Antibody Fv variants against an Enterobacterales leucine rich repeat variant

The target was a leucine rich repeat variant from Enterobacterales.

Target sequence: MIHTIEEFVRLRNSNIPAEYMRAGVDEAPLLIWKELIEKKPDMRVWVARNKTIPKEIIVALSKDDNPIVRDAIAAKYPLDMDIYLSLSKDPDEGIRARLTYNKGLPISILKEMSESDPSDFVKSQAIDRYQQRIT

Starting Fv, numbered sequentially along each chain: VH: EVQLVQSGAEVKKPGESLKISCKGSGYAFSSFAIGWVRQMPGKGLEWMGYIKIKKGETRYSEKFKVQVTISADKSISTAYLQWSSLKASDTAMYYCARIHGFYGSPRNLDVWGQGTLVTVSS VL: DIVMTQTPLSLSVTPGQPASISCRSSQSVEDRYGYNLLHWYLQKPGQSPQLLIYEADNRYSGVPDRFSGSGSGTDFTLKISRVEAEDVGVYYCMQSIQSVGTFGQGTKVEIK

Computed backbone of the complex, before any changes:
Amino acid sequence: MIHTIEEFVRLRNSNIPAEYMRAGVDEAPLLIWKELIEKKPDMRVWVARNKTIPKEIIVALSKDDNPIVRDAIAAKYPLDMDIYLSLSKDPDEGIRARLTYNKGLPISILKEMSESDPSDFVKSQAIDRYQQRIT
Amino acid sequence: EVQLVQSGAEVKKPGESLKISCKGSGYAFSSFAIGWVRQMPGKGLEWMGYIKIKKGETRYSEKFKVQVTISADKSISTAYLQWSSLKASDTAMYYCARIHGFYGSPRNLDVWGQGTLVTVSS
Amino acid sequence: DIVMTQTPLSLSVTPGQPASISCRSSQSVEDRYGYNLLHWYLQKPGQSPQLLIYEADNRYSGVPDRFSGSGSGTDFTLKISRVEAEDVGVYYCMQSIQSVGTFGQGTKVEIK
Repeated sequence: MIHTIEEFVRLRNSNIPAEYMRAGVDEAPLLIWKELIEKKPDMRVWVARNKTIPKEIIVALSKDDNPIVRDAIAAKYPLDMDIYLSLSKDPDEGIRARLTYNKGLPISILKEMSESDPSDFVKSQAIDRYQQRIT
Repeated sequence: EVQLVQSGAEVKKPGESLKISCKGSGYAFSSFAIGWVRQMPGKGLEWMGYIKIKKGETRYSEKFKVQVTISADKSISTAYLQWSSLKASDTAMYYCARIHGFYGSPRNLDVWGQGTLVTVSS
Repeated sequence: DIVMTQTPLSLSVTPGQPASISCRSSQSVEDRYGYNLLHWYLQKPGQSPQLLIYEADNRYSGVPDRFSGSGSGTDFTLKISRVEAEDVGVYYCMQSIQSVGTFGQGTKVEIK
């Protein structure tokens, strides 16, 4: 378990694989995640990629101004319906493209993306992913 | 259904030219890239290069960049791998594969053709 | 080029037992976004390769959950929790952080 923001930063910045992997899989108290987001903006993407962060943190980071952070959230599953809806309409086509591969993406949203996404690239991916799901 | 269908097996002599094809269907062909992968008999996989279909941009592995030409005709959803002068060492199975990536990120080879066996012998 | 080294090169497994394949890269395959651009493929006998795992630990659509990937940076592992007869073939890791990526040498998995 990670107990301080300095411990998280050390683990993530370590050159030792076992240590920086802990930054991706270790739990931390909610307050620590909140402090990281507030005080360490450069760590937000690594917070987003941690597999244990609670829903409150996922929600906050899904609205981050940085598309790299939102992309990291788009790779997580399951997400709440309103997060899936928001990300499916994200202005960044890369985030929408990643979302089409998200295992928890509701099939109704994937279908809508396959029919009407403004990007030909995302639409094509959504068509491909939708067809695989209905088979 | 997303498919890549390759042209049939070839038996050639050293010095001959050859152009093999990879036709995509079931997706927006021009929105993706097509890669070519060589597998010599009994050997592993070697990524030769790729073409981004929309703009026709190509990239080659250093090993292959003077040996083959990768091209495409997007009006018929087809990519090509071409040799101007085959060698016996070009005997191999050649696969095409669709390249997929997220947000300027990884290029993985998510859909593969069935392969084209090229045999070059005297 | 980044060299991808797989171990073991050959593996003989009793049905129902686990299997583990290691892949090591000569340089980090982590991109600037923190994604490990390391992918796993299976080539069954007489077939084209098929994508199993992308970005180190994500199963491709339709891949059974007995397959899992892990690792980061330079050290990666593919695990099969319970090997089945249909899992026979050659497994390849591939990095895509370079313009044109490179495959490992392959690991042949057989049932004994």

All structures and binding outcomes here were computed rather than measured.

Step 1 combined heavy-chain F102→L with light-chain S61→D, which left the binder predicted to be no more or less sticky toward the target. The starting design had no reliable bound position, so there were no old contacts to compare. The leucine, in CDR-H3, lay against target A97 and R98, and the aspartate, in CDR-L2, formed a salt bridge with target R129. These plausible contacts brought no advantage, and the start remained the working design.

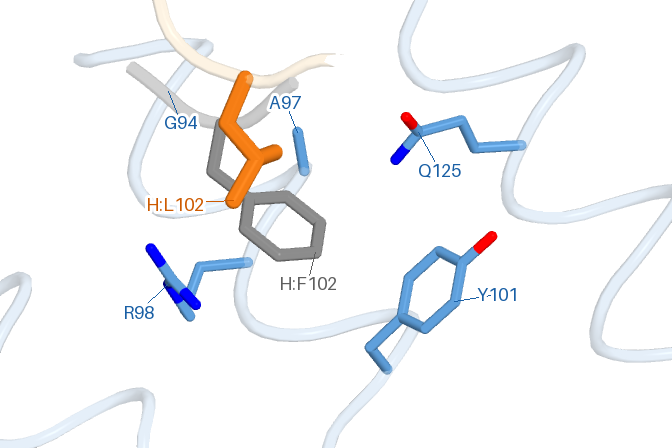
Heavy-chain F102→L near target A97, R98 and Y101, with the old side chain gray, the new one orange and target residues blue. Here and below, any dashes link polar atoms that lie close in one sampled model; the description keeps to bonds found in a majority of the models.

In step 2, heavy-chain R98→Y and F102→R loosened the predicted hold on the target. The pair took a positive charge from the base of CDR-H3 and put one in place of a ring further along. Neither version could be placed on the target with confidence, so contacts could not explain the loss. The edits were dropped.

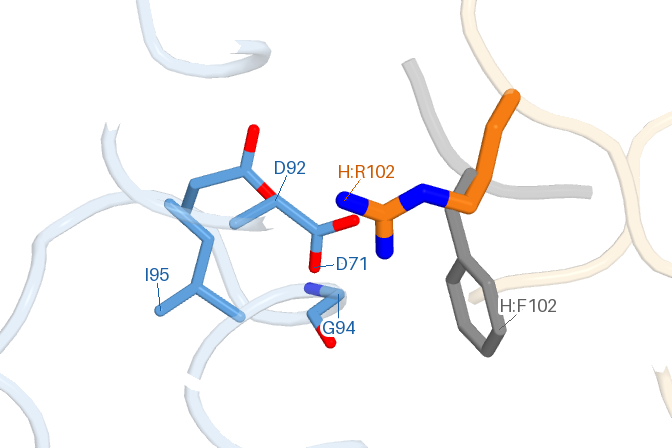
Heavy-chain F102→R near target D71, D92, G94 and I95, with the old binder laid onto the new pose.

When light-chain Y35→K was modeled in step 3, the complex was destabilized. An aromatic residue in CDR-L1 had become a flexible, positively charged one. The binding position was still uncertain, but as a lone edit this suggested that tyrosine suited the site better, and it stayed.

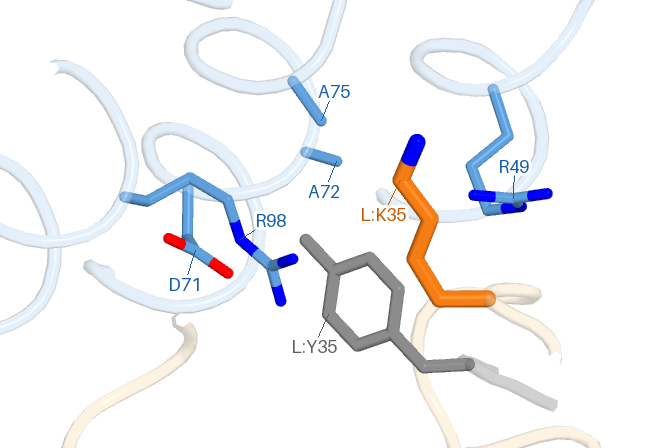
Light-chain Y35→K near target R49, D71 and R98.

The step 4 form, with heavy-chain F102→T and light-chain Y54→D, was predicted to perform worse than the working design. It traded two rings, one in CDR-H3 and one in the framework, for small polar side chains. With no dependable structure, the loss could not be traced to either edit, and neither was kept.

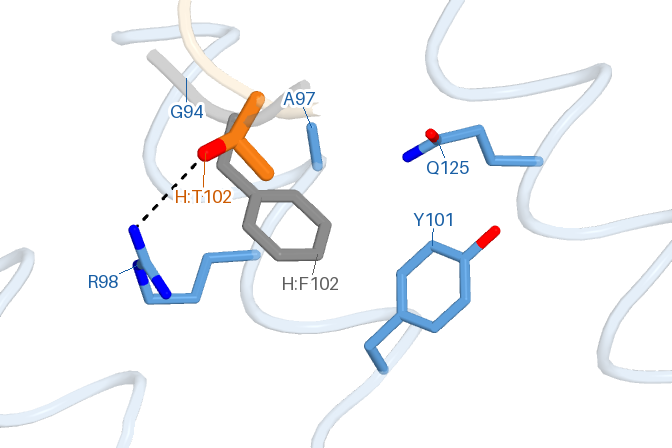
Heavy-chain F102→T near target A97, R98 and Y101.

Following heavy-chain H100→D and D110→A in step 5, the binder was expected to bind far more strongly. With these CDR-H3 edits it took up a well-defined position. Heavy-chain D100 hydrogen-bonded to target Y101 and rested against both that residue and Q125, although it sat near the like charge of target D128. Heavy-chain A110 only grazed target Y101. The new hydrogen bond may have helped, or moving the acidic group may have settled the loop, but neither edit was tested alone. Both entered the working design.

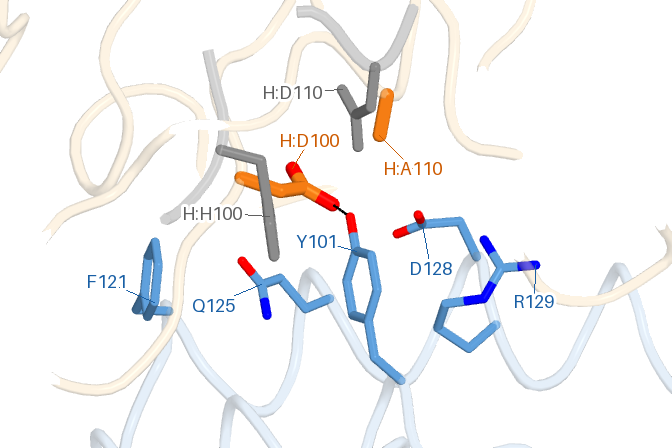
Heavy-chain H100→D and D110→A near target Y101, Q125 and D128.

Step 6, heavy-chain F102→D, made the binder less sticky in the prediction. The phenylalanine had lain across target A97, R98 and Y101, whereas the aspartate merely brushed target G94 and F121. Heavy-chain R98 also lost its salt bridge to target D128, and heavy-chain Y103 came away from target I68 and D71, though light-chain Y60 gained a hydrogen bond to target D128. A short, charged side chain probably could not cover this patch as a large hydrophobic one did. The phenylalanine stayed.

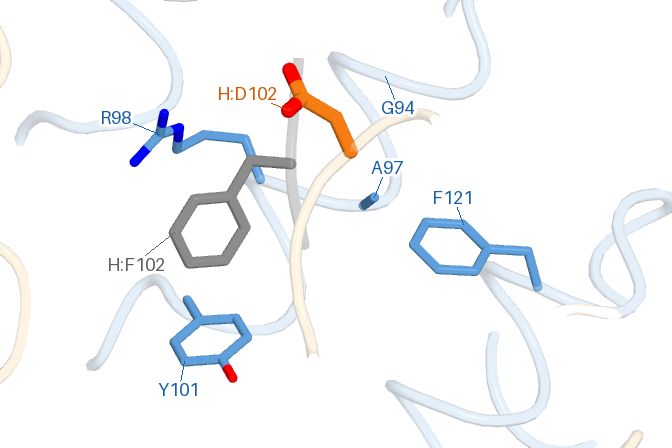
Heavy-chain F102→D near target G94, A97, R98, Y101 and F121.

In step 7, heavy-chain G101→F and light-chain Y33→V left the computed grip looser than the working design's. In CDR-H3, the glycine's backbone hydrogen bond to target Q125 gave way to a ring contact with target F121. In CDR-L1, valine still met target I68, but the backbone hydrogen bond to target R49 was gone. Either lost bond could have mattered, and the pair was discarded.

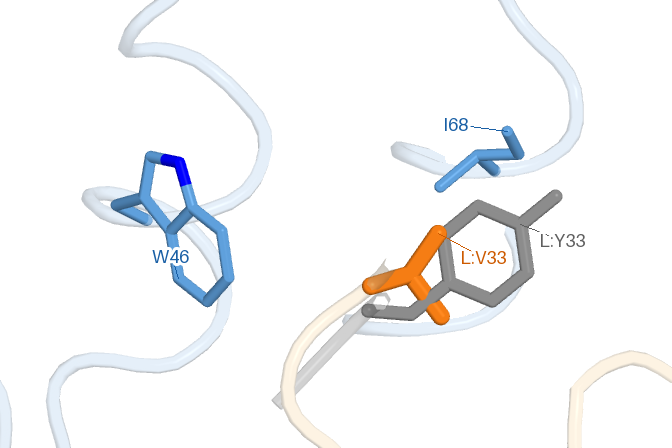
Light-chain Y33→V near target W46 and I68.

Modeling heavy-chain A28→T and G101→F in step 8 gave a less stable complex. The threonine, in CDR-H1, kept alanine's contact with target D120 and its backbone hydrogen bond to target S124. This time the phenylalanine preserved the backbone bond to target Q125, and light-chain Y60 added a hydrogen bond to target D128. The contacts did not account for the decline, and the working design was unchanged.

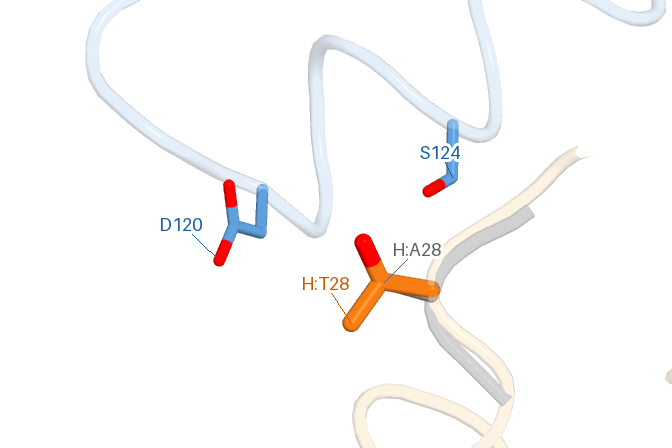
Heavy-chain A28→T near target D120 and S124.

Step 9 was light-chain N58→D with Y60→T: a better predicted binder. In CDR-L2, the asparagine had only skimmed target A75 and Y77, while the aspartate hydrogen-bonded to that tyrosine. Light-chain Y60 had leaned on target Y101 and R129 and hydrogen-bonded to the latter, which threonine hardly reached. A carboxylate is a good acceptor for a tyrosine hydroxyl, so the new bond may have outweighed those losses, but the result belonged to the pair. Both were carried forward.

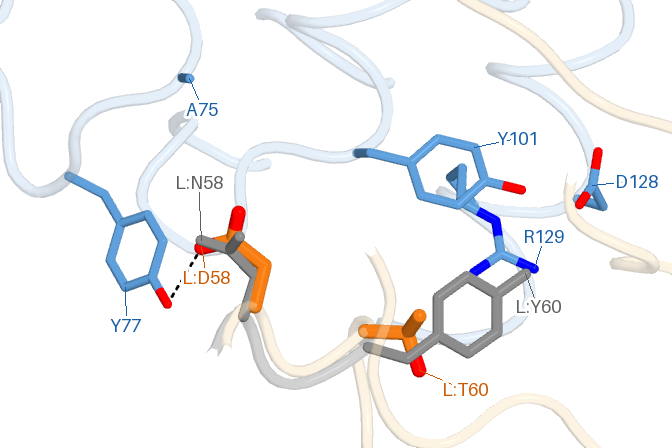
Light-chain N58→D and Y60→T near target A75, Y77, Y101 and R129.

With heavy-chain A28→Y and R98→L, the step 10 form was predicted to perform far worse than the working design. It no longer had a reliable binding position. The alanine had sat against target D120 with its backbone bonded to target S124, and the arginine had lightly touched target S124, Q125 and D128. Tyrosine may have been too bulky, or the arginine may have been supporting CDR-H3. Neither edit was kept.

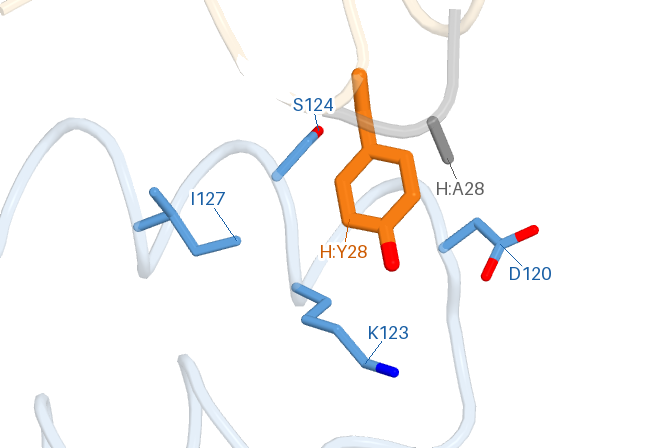
Heavy-chain A28→Y near target D120, K123, S124 and I127.

After light-chain Y54→R and T60→S in step 11, predicted binding was far weaker. Like the tyrosine, the arginine lay against target Y101 and hydrogen-bonded to its backbone, but it also brought a positive charge close to target R129. Serine, like threonine, made only glancing contact with that target arginine. Further off, heavy-chain V2, Y27 and A28 lost their packing against target I127, S124 and D120, respectively. Charge repulsion may have shifted the whole Fv, and the pair was dropped.

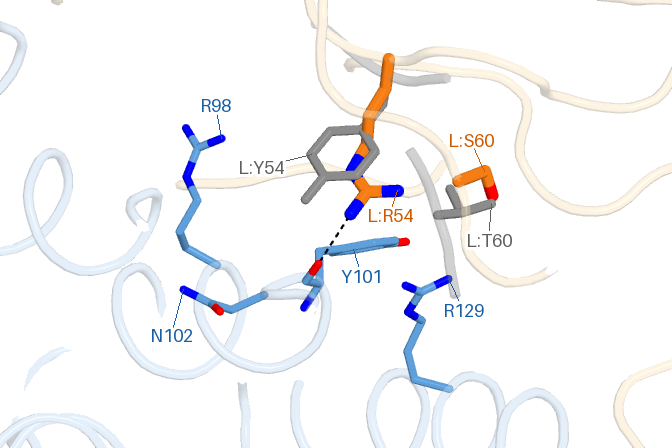
Light-chain Y54→R and T60→S near target Y101 and R129.

In step 12, light-chain R59→Q rendered the modeled binder stickier toward the target. This CDR-L2 arginine had sat close to another positive charge, target K103. Neutral glutamine hydrogen-bonded to the lysine instead, and light-chain D65 gained a salt bridge to it as well. The benefit likely came from exchanging repulsion for attraction, and the edit joined the working design.

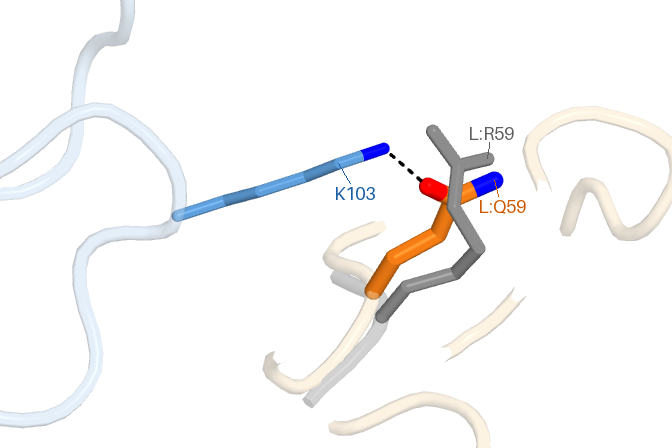
Light-chain R59→Q near target K103.

Heavy-chain Y27→T and G101→Q, in step 13, loosened the predicted hold. The CDR-H1 tyrosine had rested on target S124, while threonine found no steady partner. The glutamine kept the backbone bond to target Q125 and added contact with target F121, and light-chain S61 met target R129. However, heavy-chain V2 lost its contact with target I127 and its backbone bond to target Q131, and heavy-chain A28 lost its backbone bond to target S124. That edge of the interface seemed to have lifted, and both edits were set aside.

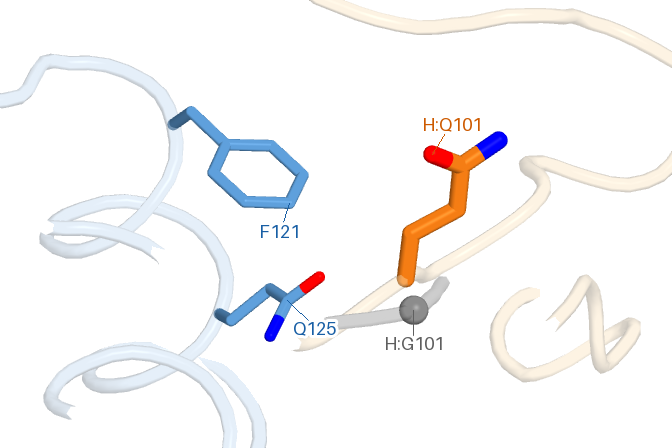
Heavy-chain G101→Q near target F121 and Q125.

When heavy-chain F32→G and light-chain E55→Y were modeled in step 14, the complex was greatly destabilized. The CDR-H1 phenylalanine had nestled among target F121, S124 and Q125, and the CDR-L2 glutamate had formed a salt bridge with target R98. Without that ring and that charge, the binder had no well-defined position. Either loss could have been responsible, and the working design stood.

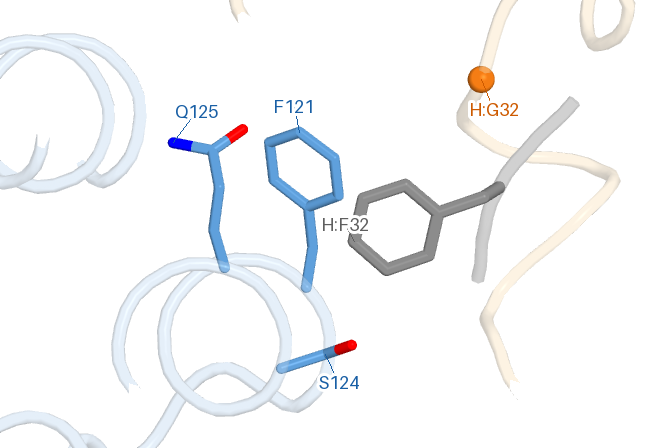
Heavy-chain F32→G near target F121, S124 and Q125.

The best design overall came from step 12 and was predicted to bind far better than the start. It carried heavy-chain H100→D and D110→A, plus light-chain N58→D, R59→Q and Y60→T.

Final sequence: VH: EVQLVQSGAEVKKPGESLKISCKGSGYAFSSFAIGWVRQMPGKGLEWMGYIKIKKGETRYSEKFKVQVTISADKSISTAYLQWSSLKASDTAMYYCARIDGFYGSPRNLAVWGQGTLVTVSS VL: DIVMTQTPLSLSVTPGQPASISCRSSQSVEDRYGYNLLHWYLQKPGQSPQLLIYEADDQTSGVPDRFSGSGSGTDFTLKISRVEAEDVGVYYCMQSIQSVGTFGQGTKVEIK

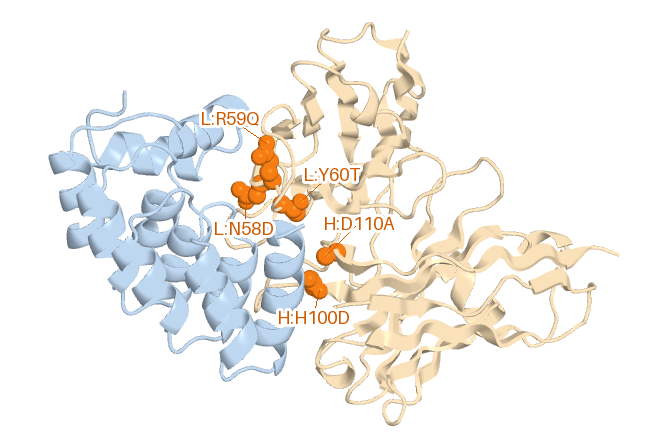
The whole final complex, with the target pale blue, the binder pale orange and side chains that differ from the start as orange spheres.

On the heavy chain, the predictions favored aspartate at 100, bonded to target Y101, together with alanine at 110. They also favored a large hydrophobic residue at 102 over target A97, R98 and Y101. Leucine was tolerated there in an early pair, while charged or small polar residues appeared only in poorer variants. On evidence from paired edits alone, they favored keeping heavy-chain Y27 and F32 aromatic, and A28 and G101 small, along the target helix bearing F121, S124 and Q125, and retaining heavy-chain R98.

On the light chain, the predictions favored tyrosines at 35 and 54 and acidic or neutral polar side chains facing a largely basic surface. Light-chain E55, D57 and D65 paired with target R98, K51 and K103, while light-chain D58 and Q59 hydrogen-bonded to target Y77 and K103. The main things they argued against were positive charges beside target K103 or R129, and giving up established contacts for extra bulk near target F121.